The target is the head-tail adaptor protein of Nostoc linckia.

Target sequence: MGEPFTFQPVNGQAGSKYGIFRDAYTGVDTDGVSIATVEPTIGVRLSDFSQAPRRMDICIIRGVTYRVLRSEPDGDGGSMLYLEKTGVS

Starting antibody Fv, numbered sequentially along each chain: VH: QVQLVQSGGGLVKPGGSLRLSCAASGFNLNNYYMSWIRQAPGKGLEWVSDIVLLAGLIEYADFVKGRLTISRDNVKNSMYLHMNSLRVEDTAVYYCARGFNEEEVWGQGTLVTVSA VL: EIVMTQSPGTLSLSPGETATLSCRASQMDPYSDVAWYQQRRGQAPRLLIYGDSERATDTPDRFRGSGSGTDFILTISRLEPEDFAVYYCQYHSIKSATFGQGTKLEIK

The two are predicted to dock like this:
């Protein structure tokens, strides 16, 4: 079912939501050179939102603040939200 | 009735400081994306800051970086724009605004005049 | 920093005509969107369009936002007297919320 997080849309009121969070990581080759970066993501059910999450909406997950970069629907009522960790503000 | 009521403007000399107030009624400002926008007399709109108080997230325009800070008073349901090292070019009407939620909410604007 | 350039600076038209207002971003940010605001003389700005093309609740359907990449258009069909105002685009990106300098739509 996922873990709870706070969702603050740019347009609309903040609320509690549930999602499956996957933290960021960077892949490296044998020389230590970055070959891929995996953005942090949170998978959600779109029916839990009055409006689909979109660019610039805020997620607070495990006390850490993220900004939504984009939403990619999966075609089965879910969506993957791609995130960017914000500053310490 | 949902509104933002502003206060705290006025005349100040260059190098001076001023605190602008933005008080919300009919909603909790901690639950919304908030902004400060300014407009110099006879000029266009200029973004100043975006604020998500719930997240402690504040973004500032480059031209004000280091001179402005945001604070809040949860009991008064208010946020404050602390302006320091003011310059003549900071002369403007300053608006606070809430992110759209079925209706747009702007404060009435507060004039800040920076003049010797 | 992203710079938004609006054109034309002033557009003179008559009621009933169609206005086309342009807004250009100095660089592309695939995670950005554009909003359009109307400001009538002596009033606070009013949101018309957000998310490139979504009308705010009270925005008449004669207002249409379009565009992509760095080029964005606001089209106002069948101009009404109350539409003669200044229009601002805003390019909202991760670390920036820059306004264009405005287009004044005035009655011919």
């Amino acid at each position: 079912m996922g873990e709870p997080f706070t969702f603050q849309p740019v347009n609309g009121q903040a609320g509690s939501k549930y999602g499956i969070f996957r933290d960021a990581y960077t892949g490296v080759d044998t020389d230590g050179v970055s070959i891929a970066t995996v953005e942090p993501t949170i998978g959600v059910r779109l029916s839990d939102f009055s409006q689909a999450p979109r660019r610039m909406d805020i997620c607070i997950i495990r006390g850490v603040t993220y900004r939504v970069l984009r939403s990619e629907p999966d075609g089965d009522g879910g969506s993957m939200l791609y995130l960017e960790k914000t500053g310490v503000s | 009735q949902v509104q933002l009521v502003q206060s705290g403007g006025g005349l100040v000399k260059p190098g001076g400081s001023l605190r602008l107030s933005c008080a919300a009624s009919g909603f909790n400002l901690n639950n919304y994306y908030m902004s400060w926008i300014r407009q110099a007399p006879g000029k266009g709109l200029e973004w100043v800051s975006d604020i998500v108080l719930l997240a402690g997230l504040i973004e500032y325009a480059d031209f004000v970086k280091g001179r402005l800070t945001i604070s809040r008073d949860n009991v008064k349901n208010s946020m404050y724009l602390h302006m320091n090292s003011l310059r003549v070019e900071d002369t403007a009407v300053y608006y606070c605004a809430r992110g759209f939620n079925e209706e747009e909410v702007w404060g009435q604007g507060t004039l800040v005049t920076v003049s010797a | 920093e992203i710079v938004m350039t609006q054109s034309p600076g002033t557009l003179s038209l008559s009621p009933g005509e169609t206005a086309t207002l342009s807004c250009r971003a100095s660089q592309m940010d695939p995670y950005s969107d554009v909003a359009w605001y109307q400001q009538r003389r002596g009033q606070a700005p009013r949101l018309l369009i957000y998310g490139d093309s979504e009308r705010a609740t009270d925005t008449p359907d004669r207002f249409r936002g379009s565009g992509s990449g760095t080029d964005f258009i606001l089209t106002i069909s069948r101009l009404e007297p109350e539409d003669f105002a200044v229009y601002y685009c805003q390019y909202h990106s991760i670390k920036s919320a820059t306004f264009g300098q405005g287009t004044k739509l005035e009655i011919k």

Every structure and binding effect we discuss is a computer prediction, not a measurement.

Our first trial makes heavy-chain L54G and A55S and light-chain I94Q. Leu54 grazes the target's Thr6, Ala14 and Ile60, Ala55 rests on its Ile60 and Thr65, and Ile94 lies against its Arg67 and Leu69. Computed against the starting design, our baseline, the outcome is strongly negative for binding. No reliable pose emerges, perhaps because all three changes remove nonpolar surface.

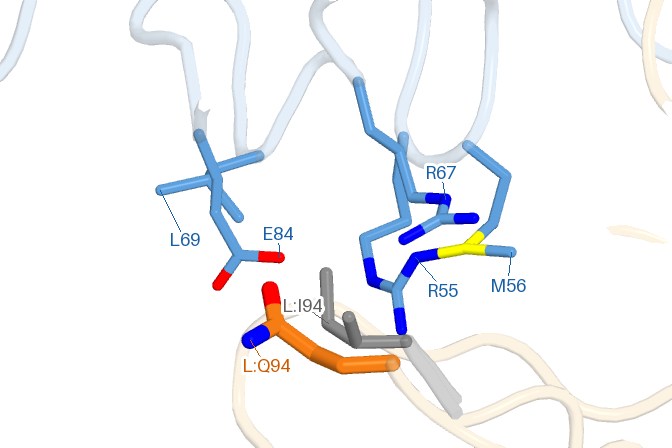
Light-chain I94Q, overlaid on the earlier pose near target Arg67 and Leu69, with the old side chain gray, the new one orange and the target's residues blue. Dashes in these pictures mark polar contacts in a single prediction; the description keeps to bonds found in a majority of the models.

Trial 2 pairs heavy-chain G99N with light-chain I94F. Gly99 only brushes target Val10 and Asn11, and Ile94 sits on target Arg67 and Leu69. Predicted binding versus the baseline: stronger. Asn99 makes a backbone hydrogen bond with target Gly12, while Phe94 adds target Met56 to its packing partners. The larger ring plausibly covers this greasy patch better, though either change could be responsible. Both enter the baseline.

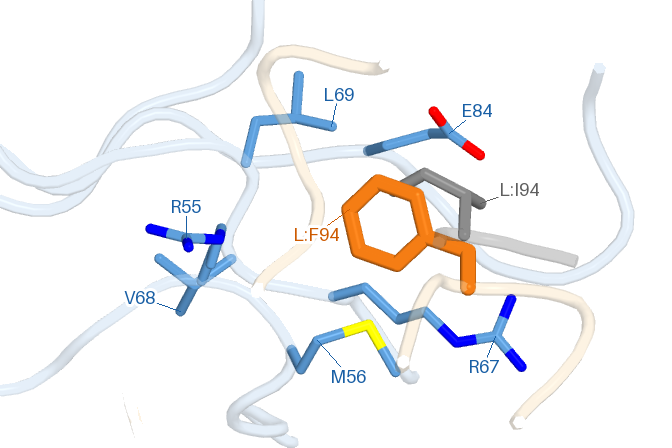
Light-chain I94F beside target Met56, Arg67 and Leu69.

Trial 3 takes heavy-chain N31Y and F100L with light-chain P30T. Asn31 bonds backbone to backbone with target Ala14, Phe100 leans on target Gly12, and Pro30 skims target Arg55. With these changes, predicted affinity falls. Tyr31 gains contacts with target Gln8 and Gln13, but Leu100 shifts to target Asn11, Thr30 makes no lasting contact, and heavy-chain Asn99 loses its bond. Losing proline may also loosen the light-chain loop.

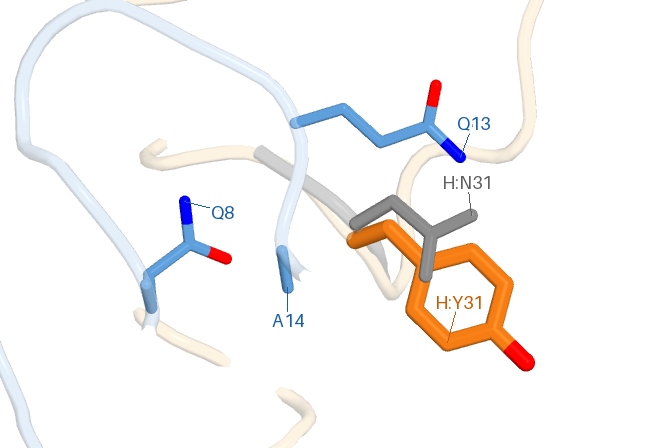
Heavy-chain N31Y beside target Gln8, Gln13 and Ala14.

Next come heavy-chain E102K and light-chain S32N and D33N. Glu102 hydrogen-bonds to target Gln51, Ser32 has a backbone hydrogen bond with target Arg55, and Asp33 forms a salt bridge with target Arg54. Under these changes, modelled binding is much worse. Lys102 and Asn32 disengage, and Asn33 keeps only a hydrogen bond to Arg54. Making the binder more positive beside two arginines is a likely cost.

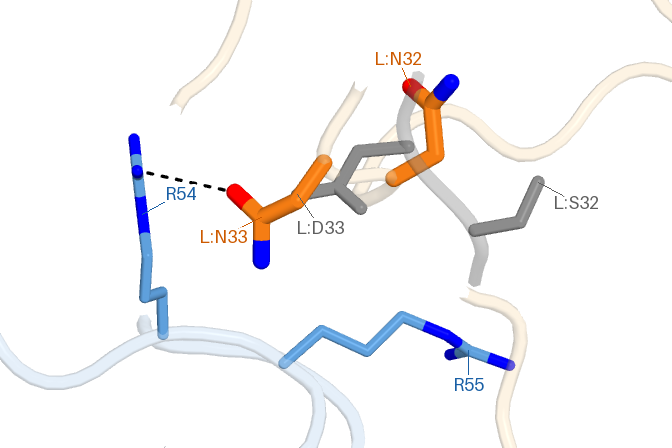
Light-chain D33N and S32N beside target Arg54 and Arg55.

Trial 5 stays in the heavy chain, with Y33A and F100L. Tyr33 packs against target Val10, and Phe100 against target Gly12. Carrying this pair, the binder is predicted to interact far more weakly than the baseline does, and it finds no dependable pose. F100L did not abolish the pose in trial 3, so suspicion falls on removing the ring over Val10.

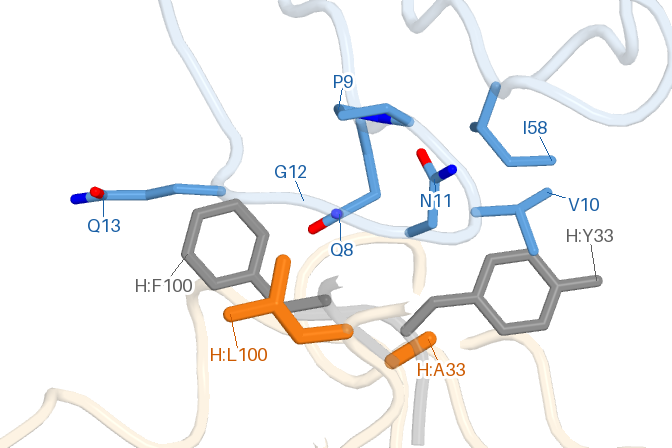
Heavy-chain Y33A and F100L near target Val10, Asn11 and Gly12.

Trial 6 combines heavy-chain N31D and L54I with light-chain H92R. Asn31 holds the backbone of target Ala14, Leu54 touches target Ile60, and His92 touches target Met56. With these included, the binder is expected to track the baseline closely. Asp31 keeps the backbone bond and adds packing on target Gln13, while Ile54 and Arg92 make only glancing contacts. Gains and losses may cancel, and the baseline stands.

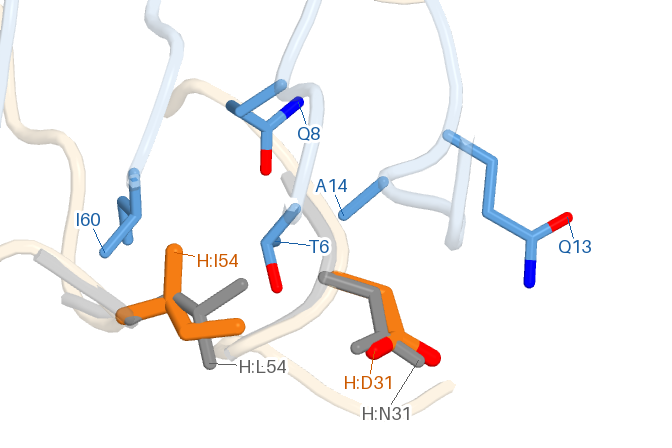
Heavy-chain N31D and L54I near target Gln13, Ala14 and Ile60.

Now we change three tyrosines: heavy-chain Y32K and Y33W, and light-chain Y31F. Tyr32 engages target Gln8, Gly12 and Gln13, Tyr33 covers target Val10, and Tyr31 covers target Leu69. The computed effect on binding is sharply negative. With no trustworthy pose to inspect, we can only suppose that lysine poorly replaces a flat ring, or that tryptophan crowds the site.

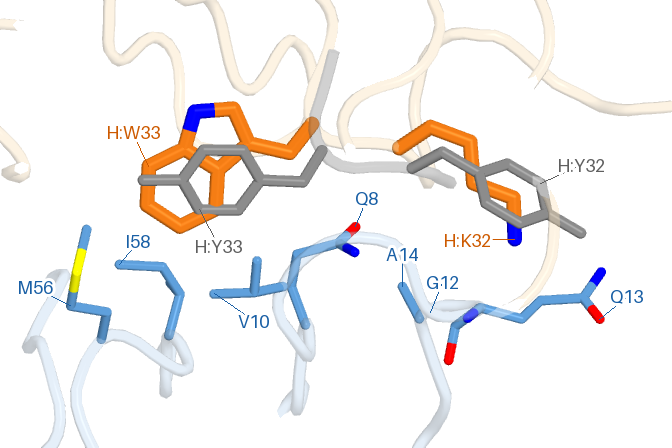
Heavy-chain Y33W and Y32K near target Gln8, Val10, Gly12 and Gln13.

Trial 8 makes heavy-chain N31D and N101P. Asn31 has its backbone bond to target Ala14, while Asn101 contacts target Asn11 and hydrogen-bonds to target Gln51. Against the baseline, the prediction is equivalent binding. Asp31 adds hydrogen bonds with target Gln8 and Gln13, but Pro101 gives up Gln51, and heavy-chain Asn99 lets go of target Gly12. It looks like an even trade, and neither change is kept.

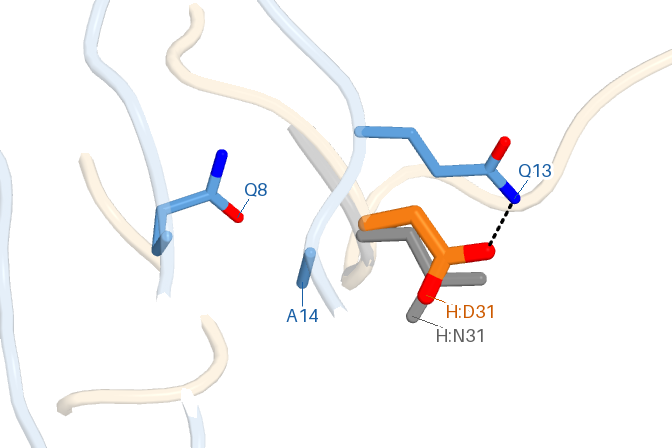
Heavy-chain N31D beside target Gln8, Gln13 and Ala14.

Trial 9 brings heavy-chain F100R and light-chain V34A and F94L. Phe100 rests on target Gly12, Val34 has no regular partner, and Phe94 spans target Met56, Arg67 and Leu69. Here the computed affinity drops. Arg100 gains a backbone hydrogen bond with target Asn11, but Leu94 holds only Arg67, and light-chain Asp33 loses its salt bridge. Reduced coverage of the greasy patch probably contributes.

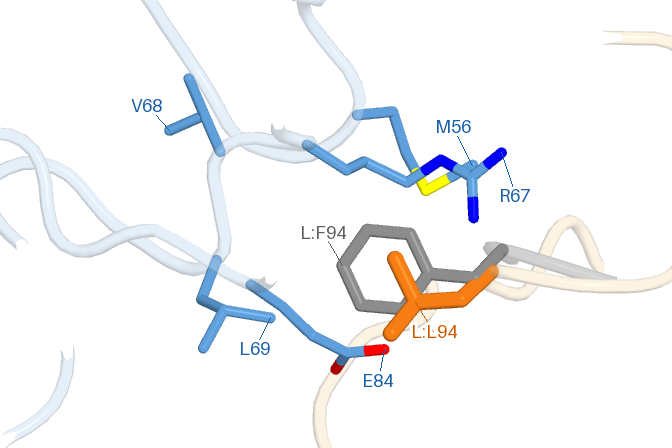
Light-chain F94L beside target Met56, Arg67 and Leu69.

Trial 10 is all light chain: Y31P, D52A and K95S. Tyr31 lies on target Leu69, Asp52 grazes target Arg55, and Lys95 has no consistent contact. Under this set, predicted binding is worse. Pro31 and Ala52 lose touch with the target, and Ser95 merely brushes its Met56. Losing both a ring on leucine and an acid near arginine could explain it.

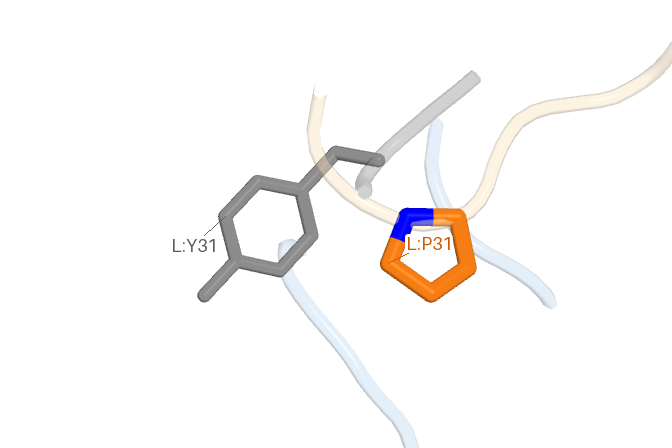
Light-chain Y31P, with the old binder overlaid on the new pose and no target residue close enough to draw.

Trial 11 joins heavy-chain N31D and F100D with light-chain H92R. The old residues contact the target's Ala14, Gly12 and Met56, respectively. Carrying these, the binder forms a modelled interaction stronger than the baseline's. Asp31 hydrogen-bonds to target Gln13, Arg92 packs against target Val10 and Met56, and light-chain Tyr50 gains a hydrogen bond to target Gln51, although light-chain Asp33 loses its salt bridge. Asp100 hardly touches anything.

N31D and H92R brought no net gain alongside L54I in trial 6, so their context seems to matter. All three changes enter the baseline.

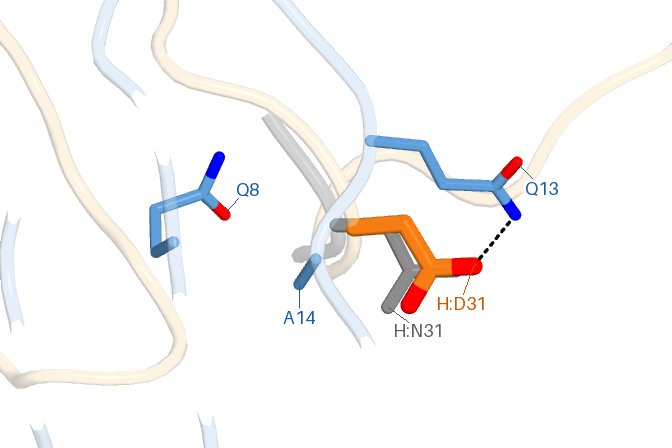
Heavy-chain N31D near target Gln8, Gln13 and Ala14.

Trial 12 makes heavy-chain D31E and light-chain Y50F. Asp31 bonds to target Gln13 and Ala14, while Tyr50, a framework residue, packs on target Asn11 and hydrogen-bonds to target Gln51. With both included, the binder is predicted to keep pace with the baseline. Glu31 preserves both bonds, and Phe50 still meets Asn11, suggesting that the tyrosine hydroxyl is dispensable. The baseline stays.

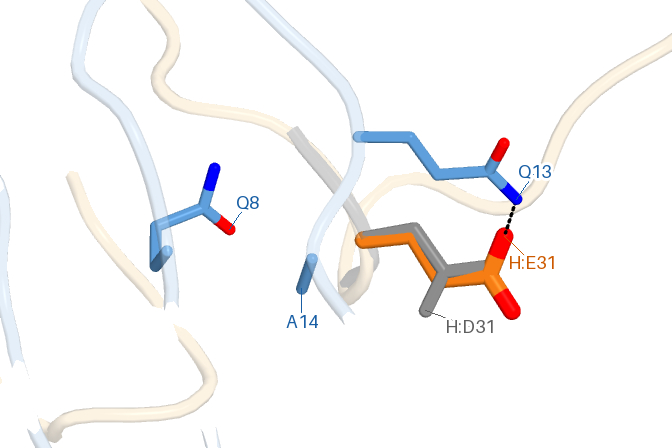
Heavy-chain D31E beside target Gln8, Gln13 and Ala14.

Then we have heavy-chain Y33F and L57P with light-chain P30I. Tyr33 sits on target Val10, Leu57 skims target Ile58 and Arg67, among others, and Pro30 skims target Arg55. The computed outcome is heavily negative for binding. Phe33 actually touches more target residues, but light-chain Tyr31, Ser32 and Tyr50 lose their links to target Leu69, Arg55 and Gln51. Adding one proline and removing another may reshape the loops.

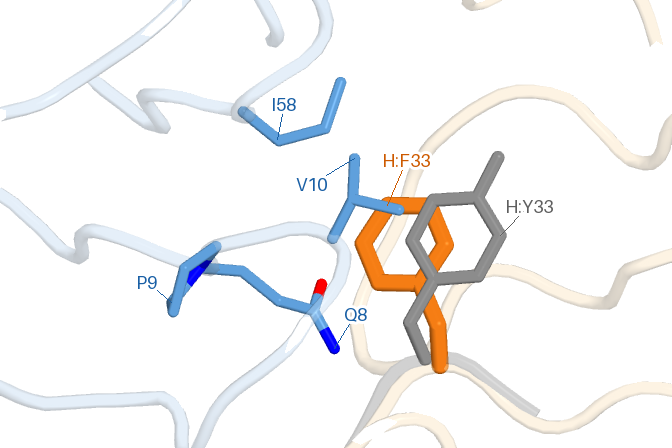
Heavy-chain Y33F beside target Gln8, Pro9, Val10 and Ile58.

Trial 14 pairs heavy-chain G56T with light-chain Y50V. Gly56 has no stable contact, and Tyr50 meets target Asn11 and Gln51. Predicted binding relative to the baseline: much weaker. Val50 only grazes target Asn11 and Arg54, and light-chain Arg92 comes off target Val10. Since phenylalanine was tolerated, the ring at position 50 probably matters, though Thr56, which touches nothing steadily, could strain its loop.

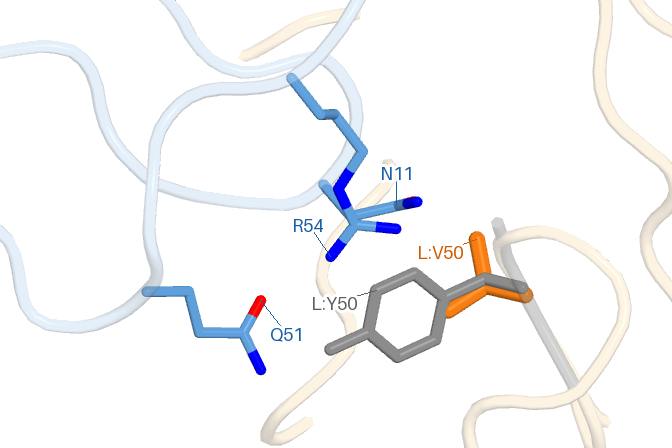
Light-chain Y50V near target Asn11, Gln51 and Arg54.

Trial 15 makes heavy-chain G56D and N101A and light-chain E54D. Gly56 is free of the target, Asn101 hydrogen-bonds to target Gln51, and Glu54 just reaches target Arg54. With this trio, predicted affinity rises. Asp54 forms a salt bridge with Arg54, Ala101 bonds backbone to backbone with target Asn11, and Asp56 makes no steady contact. The shorter acid may place its charge better, though we cannot separate the contributions. All three join the baseline.

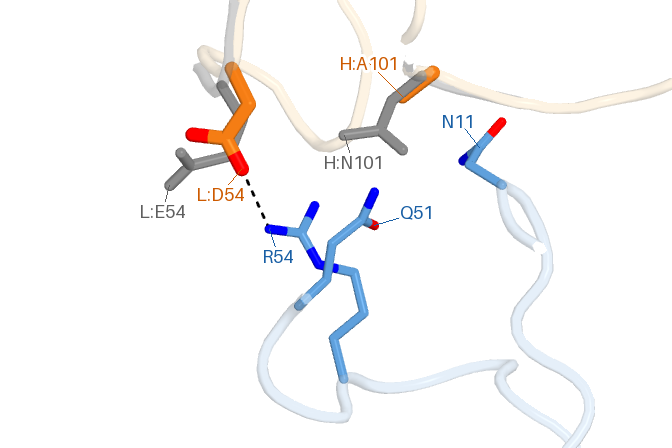
Heavy-chain N101A and light-chain E54D near target Asn11, Gln51 and Arg54.

Trial 16 tries heavy-chain Y32F and L54Y with light-chain P30K. Tyr32 covers target Gly12 and Gln13, Leu54 covers target Thr6 and Ile60, and Pro30 brushes target Arg55. Under these changes, computed binding is worse. Both new rings keep their partners, but heavy-chain Asp31 loses Gln13, and Lys30 makes no lasting contact. A positive charge near Arg55 may be unwelcome, or the proline may have been shaping its loop.

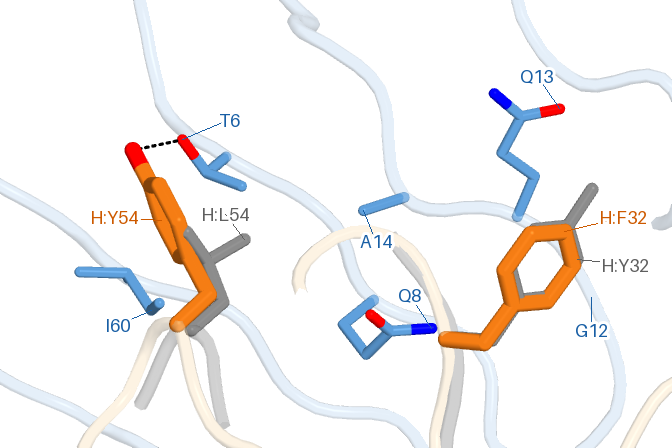
Heavy-chain Y32F and L54Y near target Thr6, Gly12, Gln13 and Ile60.

Trial 17 makes heavy-chain V52F and light-chain Y31M. Val52 packs against target Ile58, and Tyr31 against target Leu69. Carrying these, the binder has a weaker predicted interaction than the baseline. Met31 still reaches Leu69, but Phe52 leaves Ile58, and light-chain Arg92 loses target Val10. Phenylalanine may be too bulky for the space that valine fills.

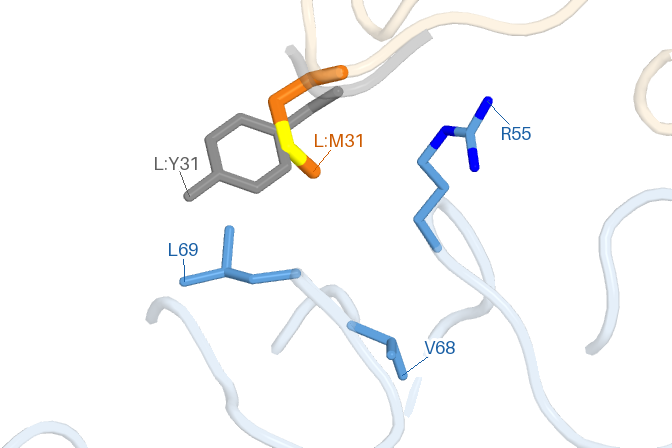
Light-chain Y31M near target Arg55, Val68 and Leu69.

The best design overall comes from trial 15. It carries heavy-chain N31D, G56D, G99N, F100D and N101A, and light-chain E54D, H92R and I94F. It is predicted to bind far better than the starting design, with a confidently modelled interface.

Its sequence: VH: QVQLVQSGGGLVKPGGSLRLSCAASGFNLNDYYMSWIRQAPGKGLEWVSDIVLLADLIEYADFVKGRLTISRDNVKNSMYLHMNSLRVEDTAVYYCARNDAEEEVWGQGTLVTVSA VL: EIVMTQSPGTLSLSPGETATLSCRASQMDPYSDVAWYQQRRGQAPRLLIYGDSDRATDTPDRFRGSGSGTDFILTISRLEPEDFAVYYCQYRSFKSATFGQGTKLEIK

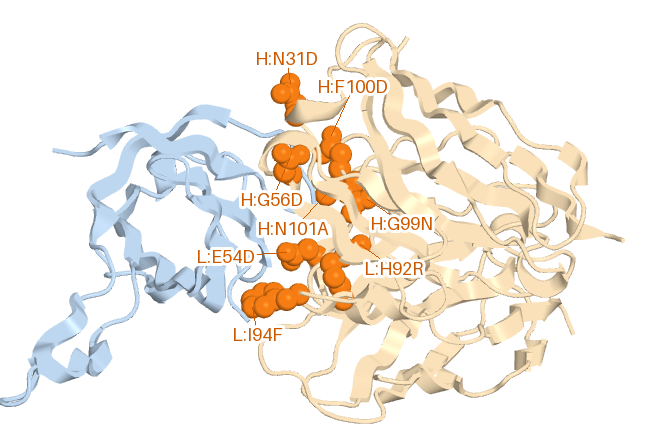
The final complex, with the target pale blue, the binder pale orange and side chains that differ from the start as orange spheres.

So what does this target want? The predictions favor covering its nonpolar patches: light-chain Phe94 over target Met56, Arg67 and Leu69, light-chain Tyr31 on Leu69, and heavy-chain Tyr33 and light-chain Arg92 on target Val10. Around target Ile58 and Ile60, they favor modest aliphatic side chains at heavy-chain 52, 54 and 55.

Along the target's loop from Asn11 to Ala14, they favor rings at heavy-chain 32 and light-chain 50, backbone hydrogen bonds from heavy-chain 31 and 101, and an acid at heavy-chain 31 to meet Gln13. The target's arginines pair with acids too: Arg54 with light-chain Asp54, Arg55 with light-chain Asp52, and Arg67 with heavy-chain Glu59.

The predictions discourage removing acids near those arginines, shrinking the interface rings, and replacing heavy-chain Tyr33, light-chain Tyr31 or light-chain Pro30. Every trial made several changes at once, so these preferences are inferences from groups of changes.